# Reshaping a minibinder for a Trm112 family protein

The target was a Trm112 family protein from Xanthomonadaceae, possibly a single domain of it. Its site consisted largely of loops, with hydrophobic side chains bordered by charged and polar ones.

Target sequence: MDRKLLDLLVCPATHQPLHRLDAAQRERINAAIAQGELRRGDGAIENRPLDDALARRDGKAVYRIEDGIPVLLVDEALDTRGIDALGLR

Starting minibinder, 93 residues: GPVSGDVRLRFPDGSELPPETSDLLAEYLRRLRAARPGLTATPPPAAPRRRPRRGGRRLARVVLRDADGRPVPVAFPLPPDAPDDRRVVLDFR

The predicted pose of the binder on its target:
């Protein structure tokens, strides 16, 4: 992934900065996905694990990175509001 | 020929973003569209845009539409030397 591109991109809804997940954050999110605890912005339950992703600075949304590109689409974002145990801030 | 779906980011007066920034954003939008082929570019709405906040980062905002016609906003910060907050026109040709 081009770092200059990552530095340029922001959340499409809130315009907050985005930060790459570390391994512990990814593991916690994938555990929550396996338990059916996370929904996408379109309301559907997410059941596909993450490989790579960006968290919004406030920890309330996560966007996947697919084939080296962040998919900054609100309907596809993981809604992580109210799940402080994920440690996304 | 040119890259398929040649993407250009410019202001309505015909001016363009700085070349390096424009190239990065155009590449991002091209790849996003390739990953989600139902996305299309929408002409900017006629409605006036909200004024930027004082001291805040200026943003380029574009609205794509999915296959069902629903709006899909995309936003990215502009560099400090970009022209004043004018609507950026997304051109896929």
């Amino acid at each position: 992934m081009d770092r200059k591109l990552l530095d340029l991109l922001v959340c499409p809804a809130t315009h907050q900065p985005l930060h790459r997940l570390d391994a512990a954050q990814r593991e916690r999110i994938n555990a929550a996905i396996a338990q059916g605890e996370l929904r996408r912005g379109d309301g559907a339950i997410e059941n596909r694990p993450l490989d790579d992703a960006l968290a919004r600075r406030d920890g309330k949304a996560v966007y996947r990175i697919e084939d080296g590109i962040p998919v900054l689409l609100v309907d596809e974002a993981l809604d992580t509001r109210g799940i402080d145990a994920l440690g996304l801030r | 020929g040119p890259v398929s779906g040649d993407v250009r980011l410019r202001f309505p007066d015909g001016s363009e973003l700085p070349p390096e920034t424009s190239d990065l954003l155009a590449e991002y939008l091209r790849r996003l569209r390739a990953a989600r082929p139902g996305l299309t570019a929408t002409p900017p709405p006629a409605a006036p845009r909200r004024r930027p906040r004082r001291g805040g980062r200026r943003l380029a905002r574009v609205v794509l539409r999915d296959a069902d016609g629903r709006p899909v906003p995309v936003a990215f910060p502009l560099p400090p030397d970009a022209p004043d907050d004018r609507r950026v026109v997304l051109d896929f040709r």

Nothing was measured here: all structures and outcomes came from computational prediction. A script chose the mutations, and each variant was built on and compared with the working design, the best one so far.

## The first helix, its adjoining loop and the strands

L25F/A75S was predicted to weaken binding. Binder Phe25, in the first helix, met target Leu8 as leucine had, while Ser75, in the third strand, replaced alanine's glancing contacts with a hydrogen bond to target His15. These contacts did not explain the decline.

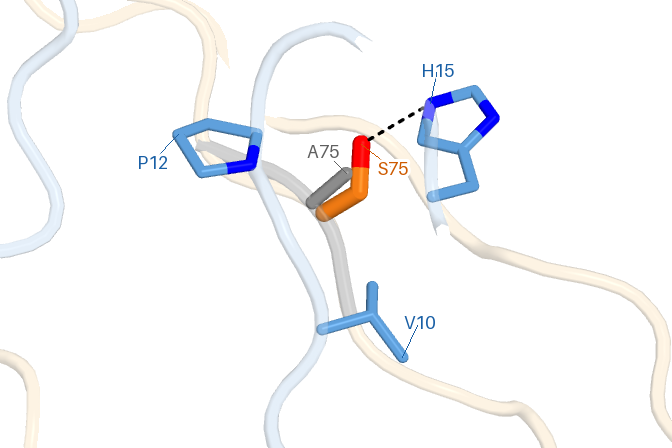
A75S beside target Val10, Pro12 and His15, with the old side chain gray, the new one orange and target residues blue. The close-ups each come from a single predicted structure, whose polar contacts are dashed; the text goes by what most predictions agree on, which may be fewer bonds.

Y28N/R31G/R61H sharply decreased predicted affinity, and the binder could not be placed reliably. Its Tyr28 had lain among target Leu5, Leu9, Ile69, Pro70 and Leu72, hydrogen-bonding to the backbone of the last two. Binder Arg31 had bonded to the backbone of target Asp67, whereas Arg61 had no lasting partner, so shortening the two helix residues was the likelier cause.

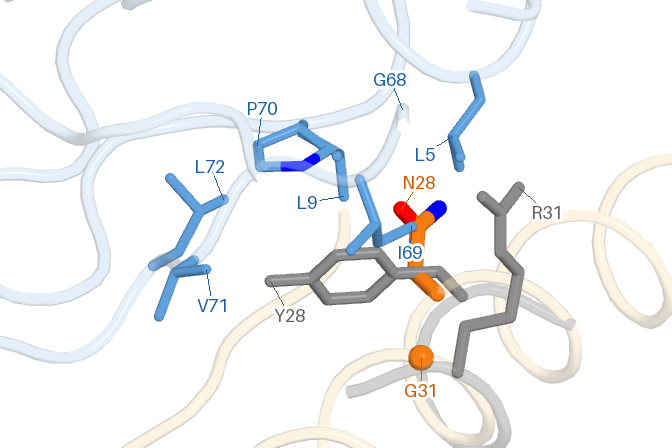
Y28N/R31G overlaid on the earlier pose, near target Leu5, Leu9, Ile69, Pro70 and Leu72.

R36E/L59H/V74W also made the modelled interaction much weaker, leaving its geometry uncertain. Binder Arg36, just past the helix, had formed salt bridges with target Glu66 and Glu76, which would probably repel a glutamate. The two strand mutations may have contributed.

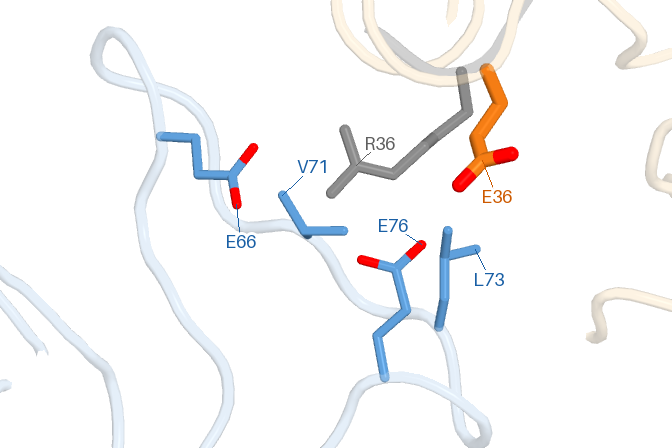
R36E overlaid on the earlier pose, near target Glu66, Leu73 and Glu76.

R31K/L32K/R36H greatly underperformed in silico and gave no dependable complex. Binder Leu32 had rested against target Val71 and Leu73, a hydrophobic patch ill suited to lysine, although both interface arginines changed too.

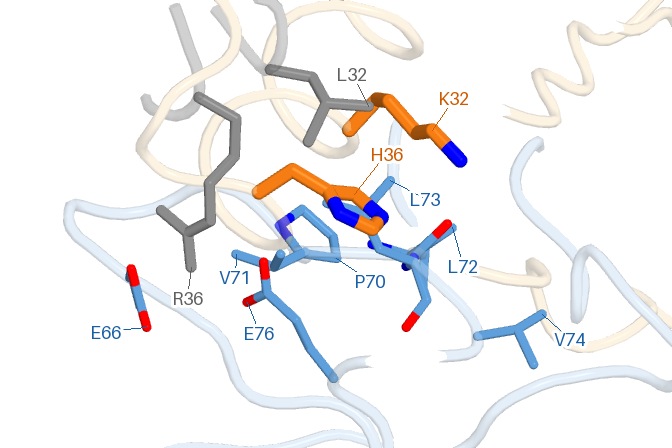
R36H/L32K overlaid on the earlier pose, near target Glu66, Val71, Leu73 and Glu76.

With R36Y/P73F, predicted binding was reduced. The new arrangement was uncertain, but tyrosine lacks the charge behind binder Arg36's salt bridges. Binder Pro73 had only grazed target Pro12 and Leu72.

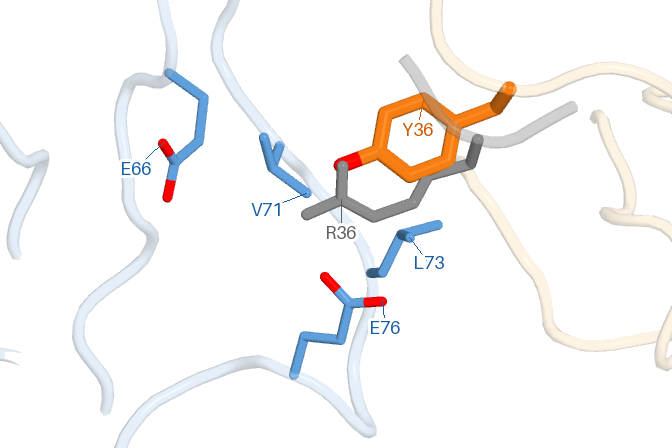
R36Y beside target Glu66, Val71, Leu73 and Glu76.

Predicted affinity fell steeply with L24E/L32Y, and no trustworthy placement emerged. Binder Leu24 had leaned on target Lys4. Glutamate might complement that charge, but it sacrificed hydrophobic surface, and tyrosine may have fitted poorly against target Val71 and Leu73.

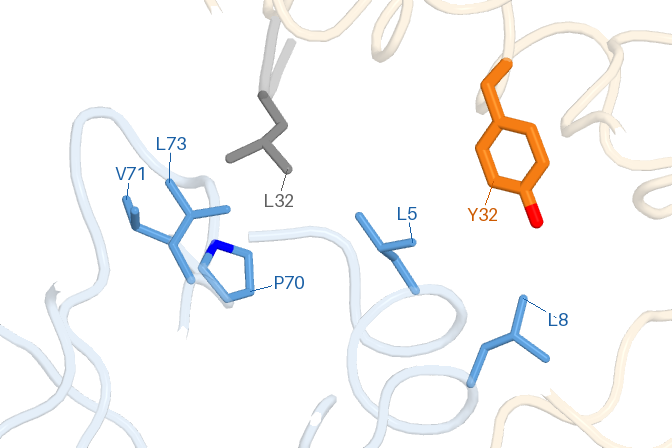
L32Y overlaid on the earlier pose, near target Pro70, Val71 and Leu73.

V3L/L59I left predicted binding essentially unchanged. Binder position 3 made no persistent contact either way, and Ile59, in the second strand, touched target His15 just as the similarly sized leucine had.

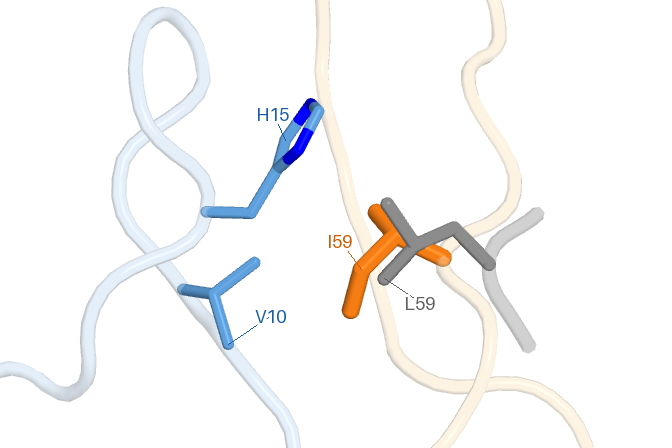
L59I beside target Val10 and His15.

L25F/R36N/A47T was predicted to weaken binding severely, with no convincing complex. Asparagine, short and neutral, could not reproduce binder Arg36's salt bridges. The bulkier Phe25 may also have mattered, while binder Ala47 had no regular partner to lose.

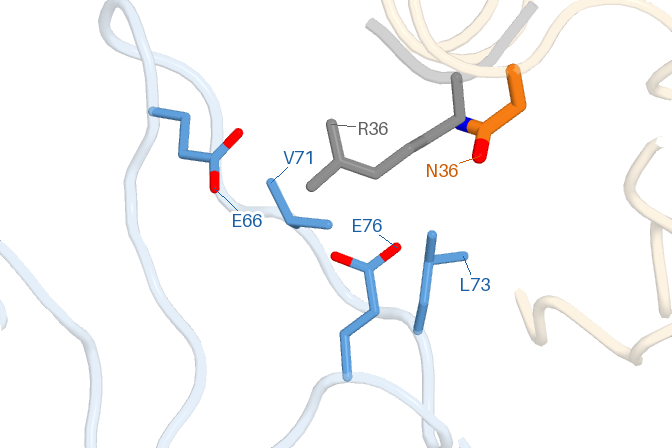
R36N overlaid on the earlier pose, near target Glu66, Leu73 and Glu76.

The modelled interaction became far weaker with R31W/R36Q/L59Y, and the binder's position was unresolved. Removing two positive charges near target Glu66, Asp67 and Glu76 was a plausible cause, though no mutation was isolated. The starting sequence remained the working design.

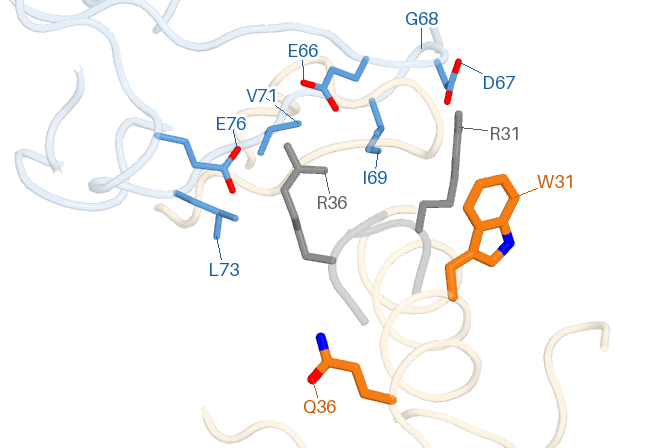
R36Q/R31W overlaid on the earlier pose, near target Glu66, Asp67, Ile69 and Glu76.

## The helix end and the surface around target His15

A35L/L59I/R61E increased predicted affinity and became the working design. At the end of the binder's helix, Leu35 reached target Glu66, Asp67 and Ile69, which alanine had not engaged. Binder Glu61 added a hydrogen bond to target His15. Elsewhere, binder Leu24 gained target Leu8 and binder Arg54 gained target His15 and Gln16, while Tyr28 lost its packing against target Leu72. Since L59I had appeared neutral earlier, A35L, R61E or both probably supplied the benefit.

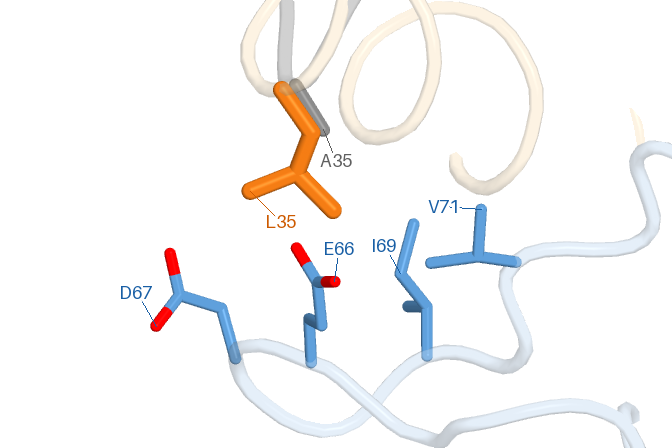
A35L beside target Glu66, Asp67, Ile69 and Val71.

T21I/R54H made little difference to predicted binding and was not kept. Binder Ile21 preserved the contact with target Leu8. In a binder loop, His54 retained arginine's contacts with target His15 and Gln16. It also reached target Pro17 and removed a positive charge near target Arg57, without evident benefit.

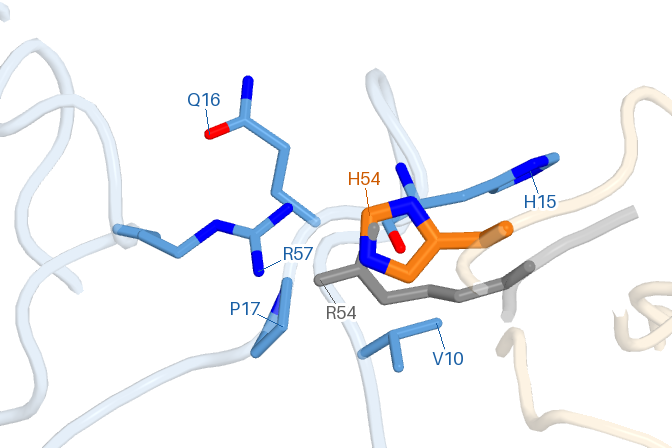
R54H beside target His15, Gln16, Pro17 and Arg57.

## The strand edge, the helix face and the outer loops

P77E/L90V made the modelled interaction much stronger and was carried forward. Binder Pro77 had rested against target Val10, whereas Glu77 formed a backbone-to-backbone hydrogen bond with target Leu8. Proline has no backbone NH, so replacing it plausibly helped the third strand pair with the target. Binder Arg57, Ile59 and Phe76 gained contacts with target His15, Val10 and Leu9, respectively, as Arg54 lost its packing. Binder position 90 stayed off the interface, though an indirect contribution remained possible.

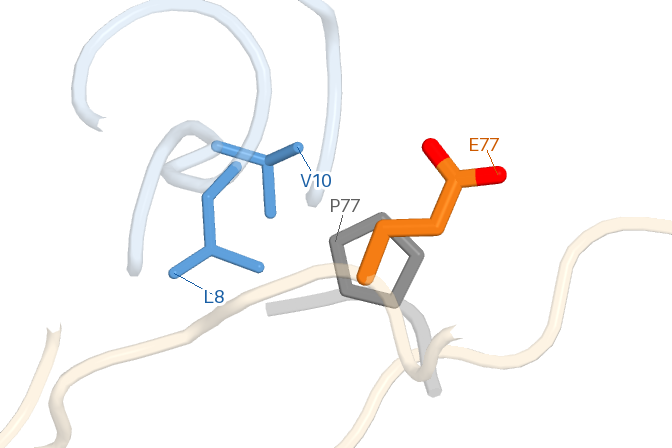
P77E beside target Leu8 and Val10.

Predicted binding was greatly reduced by L25Y/E61L. Binder Tyr25 still met target Leu8, but Leu61 could not keep the hydrogen bond to target His15. Binder Thr21 and Ile59 also lost target Leu8 and Val10, respectively, suggesting a wider loosening.

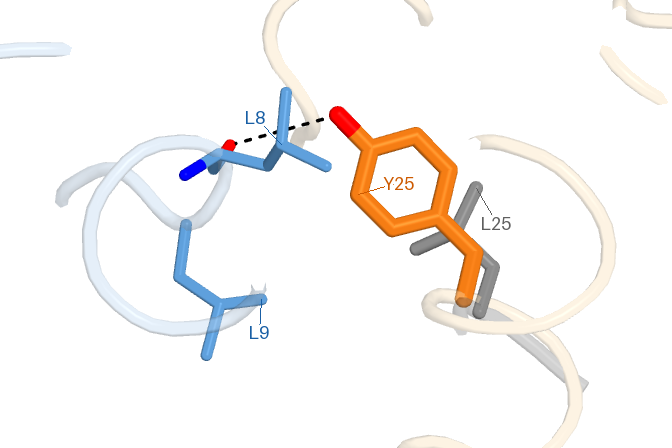
L25Y beside target Leu8 and Leu9.

After G38E/P44A, predicted affinity stayed about level, and the working design was retained. Neither binder loop position engaged the target consistently, before or after.

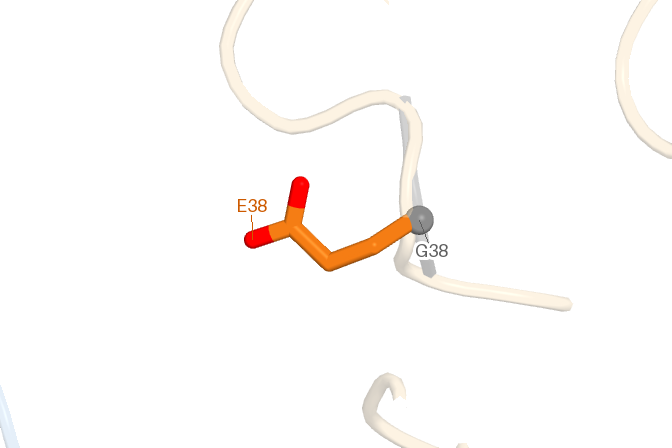
G38E, with no target residue close enough to show.

L25F/L32R underperformed by a wide margin in silico. Binder Phe25 touched target Leu9 instead of Leu8. Arg32 hydrogen-bonded to the backbone of target Val71 and Leu72 but gave up leucine's packing against Val71 and Leu73, and binder Tyr28 lost its bond to Leu72. The new polar contacts apparently did not compensate.

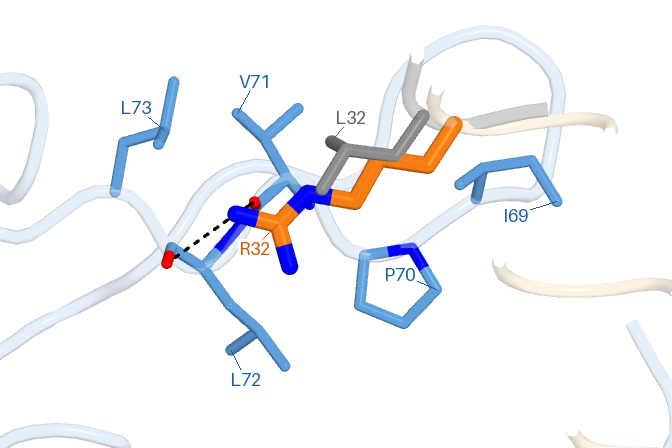
L32R beside target Val71, Leu72 and Leu73.

T42M/D85S was predicted to strengthen binding, and both mutations joined the working design. These binder loop positions had no stable target contacts in either form, so the interface offered no explanation.

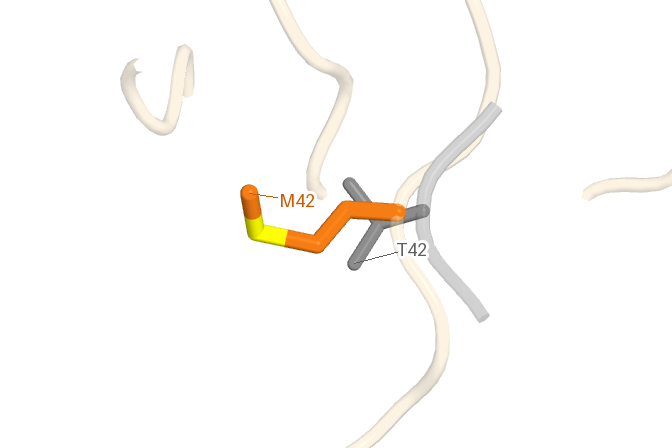
T42M, with no target residue near enough to draw.

L24K/F76L brought a large decrease in predicted affinity. Binder Lys24 gained a salt bridge with target Asp2 but left Leu8, while Leu76 kept target Leu8 and lost Leu9. Binder Thr21 and Ile59 lost contacts too. Hydrophobic coverage seemed to matter more than the added charge pair.

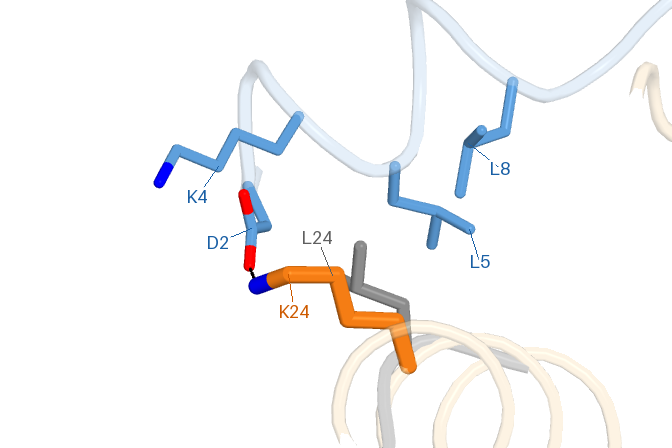
L24K beside target Asp2, Lys4, Leu5 and Leu8.

## The pocket around binder Tyr28

Y28W/E61L/A75Y weakened the modelled interaction. Binder Trp28 occupied the same pocket and bonded to the backbone of target Pro70, but not that of Leu72. Leu61 lost the bond to target His15, and binder Tyr75 exchanged a backbone hydrogen bond with target Val10 for contact with Pro12 and His15. Any of these losses could have contributed.

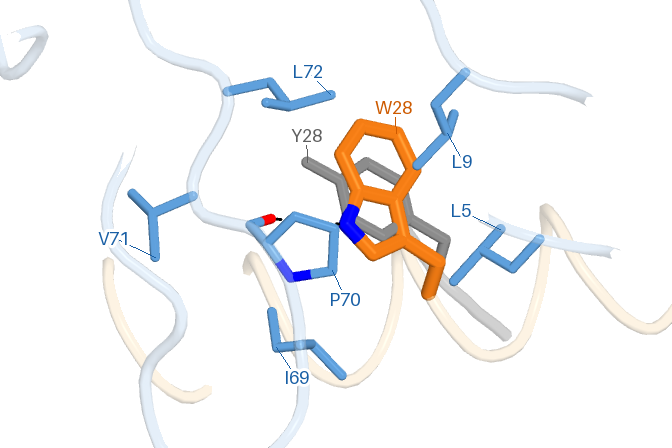
Y28W among target Leu5, Leu9, Ile69, Pro70 and Leu72.

Y28F/E77D decreased predicted affinity. Binder Asp77 preserved the backbone bond to target Leu8, and Phe28 kept the ring's hydrophobic contacts. The hydrogen bonds to target Pro70 and Leu72 disappeared, pointing to the missing tyrosine hydroxyl as the likely cause.

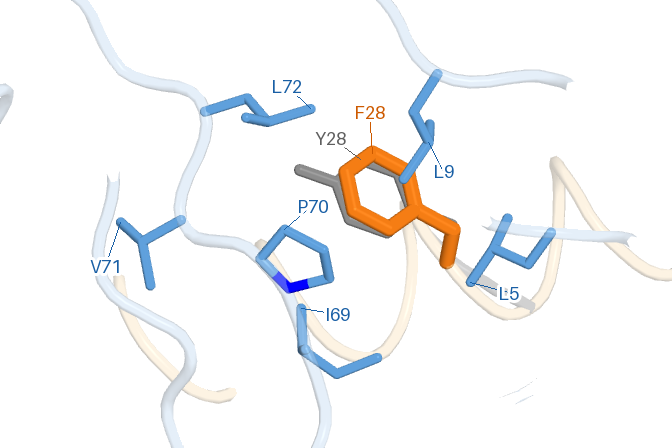
Y28F among target Leu5, Leu9, Ile69, Pro70 and Leu72.

## The whole interface

The best design combined A35L/L59I/R61E, P77E/L90V and T42M/D85S. It far outperformed the starting design in silico, and its interface was predicted with confidence.

Final sequence: GPVSGDVRLRFPDGSELPPETSDLLAEYLRRLRALRPGLTAMPPPAAPRRRPRRGGRRIAEVVLRDADGRPVPVAFELPPDAPDSRRVVVDFR

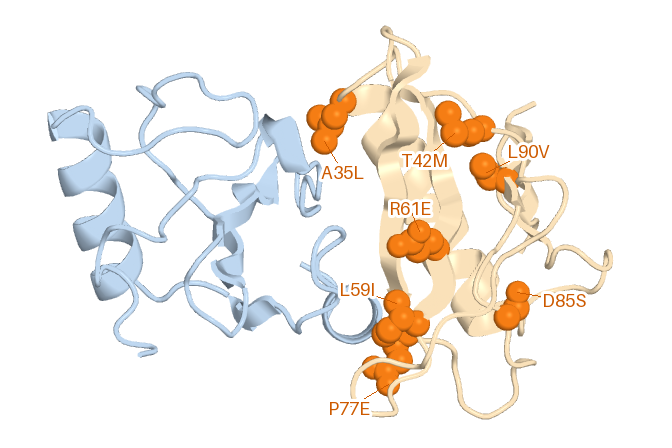
The final complex, with the target pale blue, the binder pale orange and side chains that differ from the start as orange spheres.

On the binder's helix, the predictions favored tyrosine at 28, with its ring in the hydrophobic pocket and its hydroxyl available to the target backbone. Around it they favored leucines at 24, 25, 32 and 35, and arginines at 31 and 36 facing the target's acidic residues.

Along the binder's strands, they favored Glu61 and an aliphatic residue at 59 beside target His15, Phe76 over target Leu8 and Leu9, and backbone pairing through Ala75 and Glu77, where an available backbone may have mattered more than charge.

Predicted binding was poorer in designs that replaced binder Tyr28 or Arg36, or that carried an aromatic ring at 25, a charge at 24 or 32, leucine at 61 or proline at 77. Because every variant combined mutations, these preferences for individual positions remained inferences.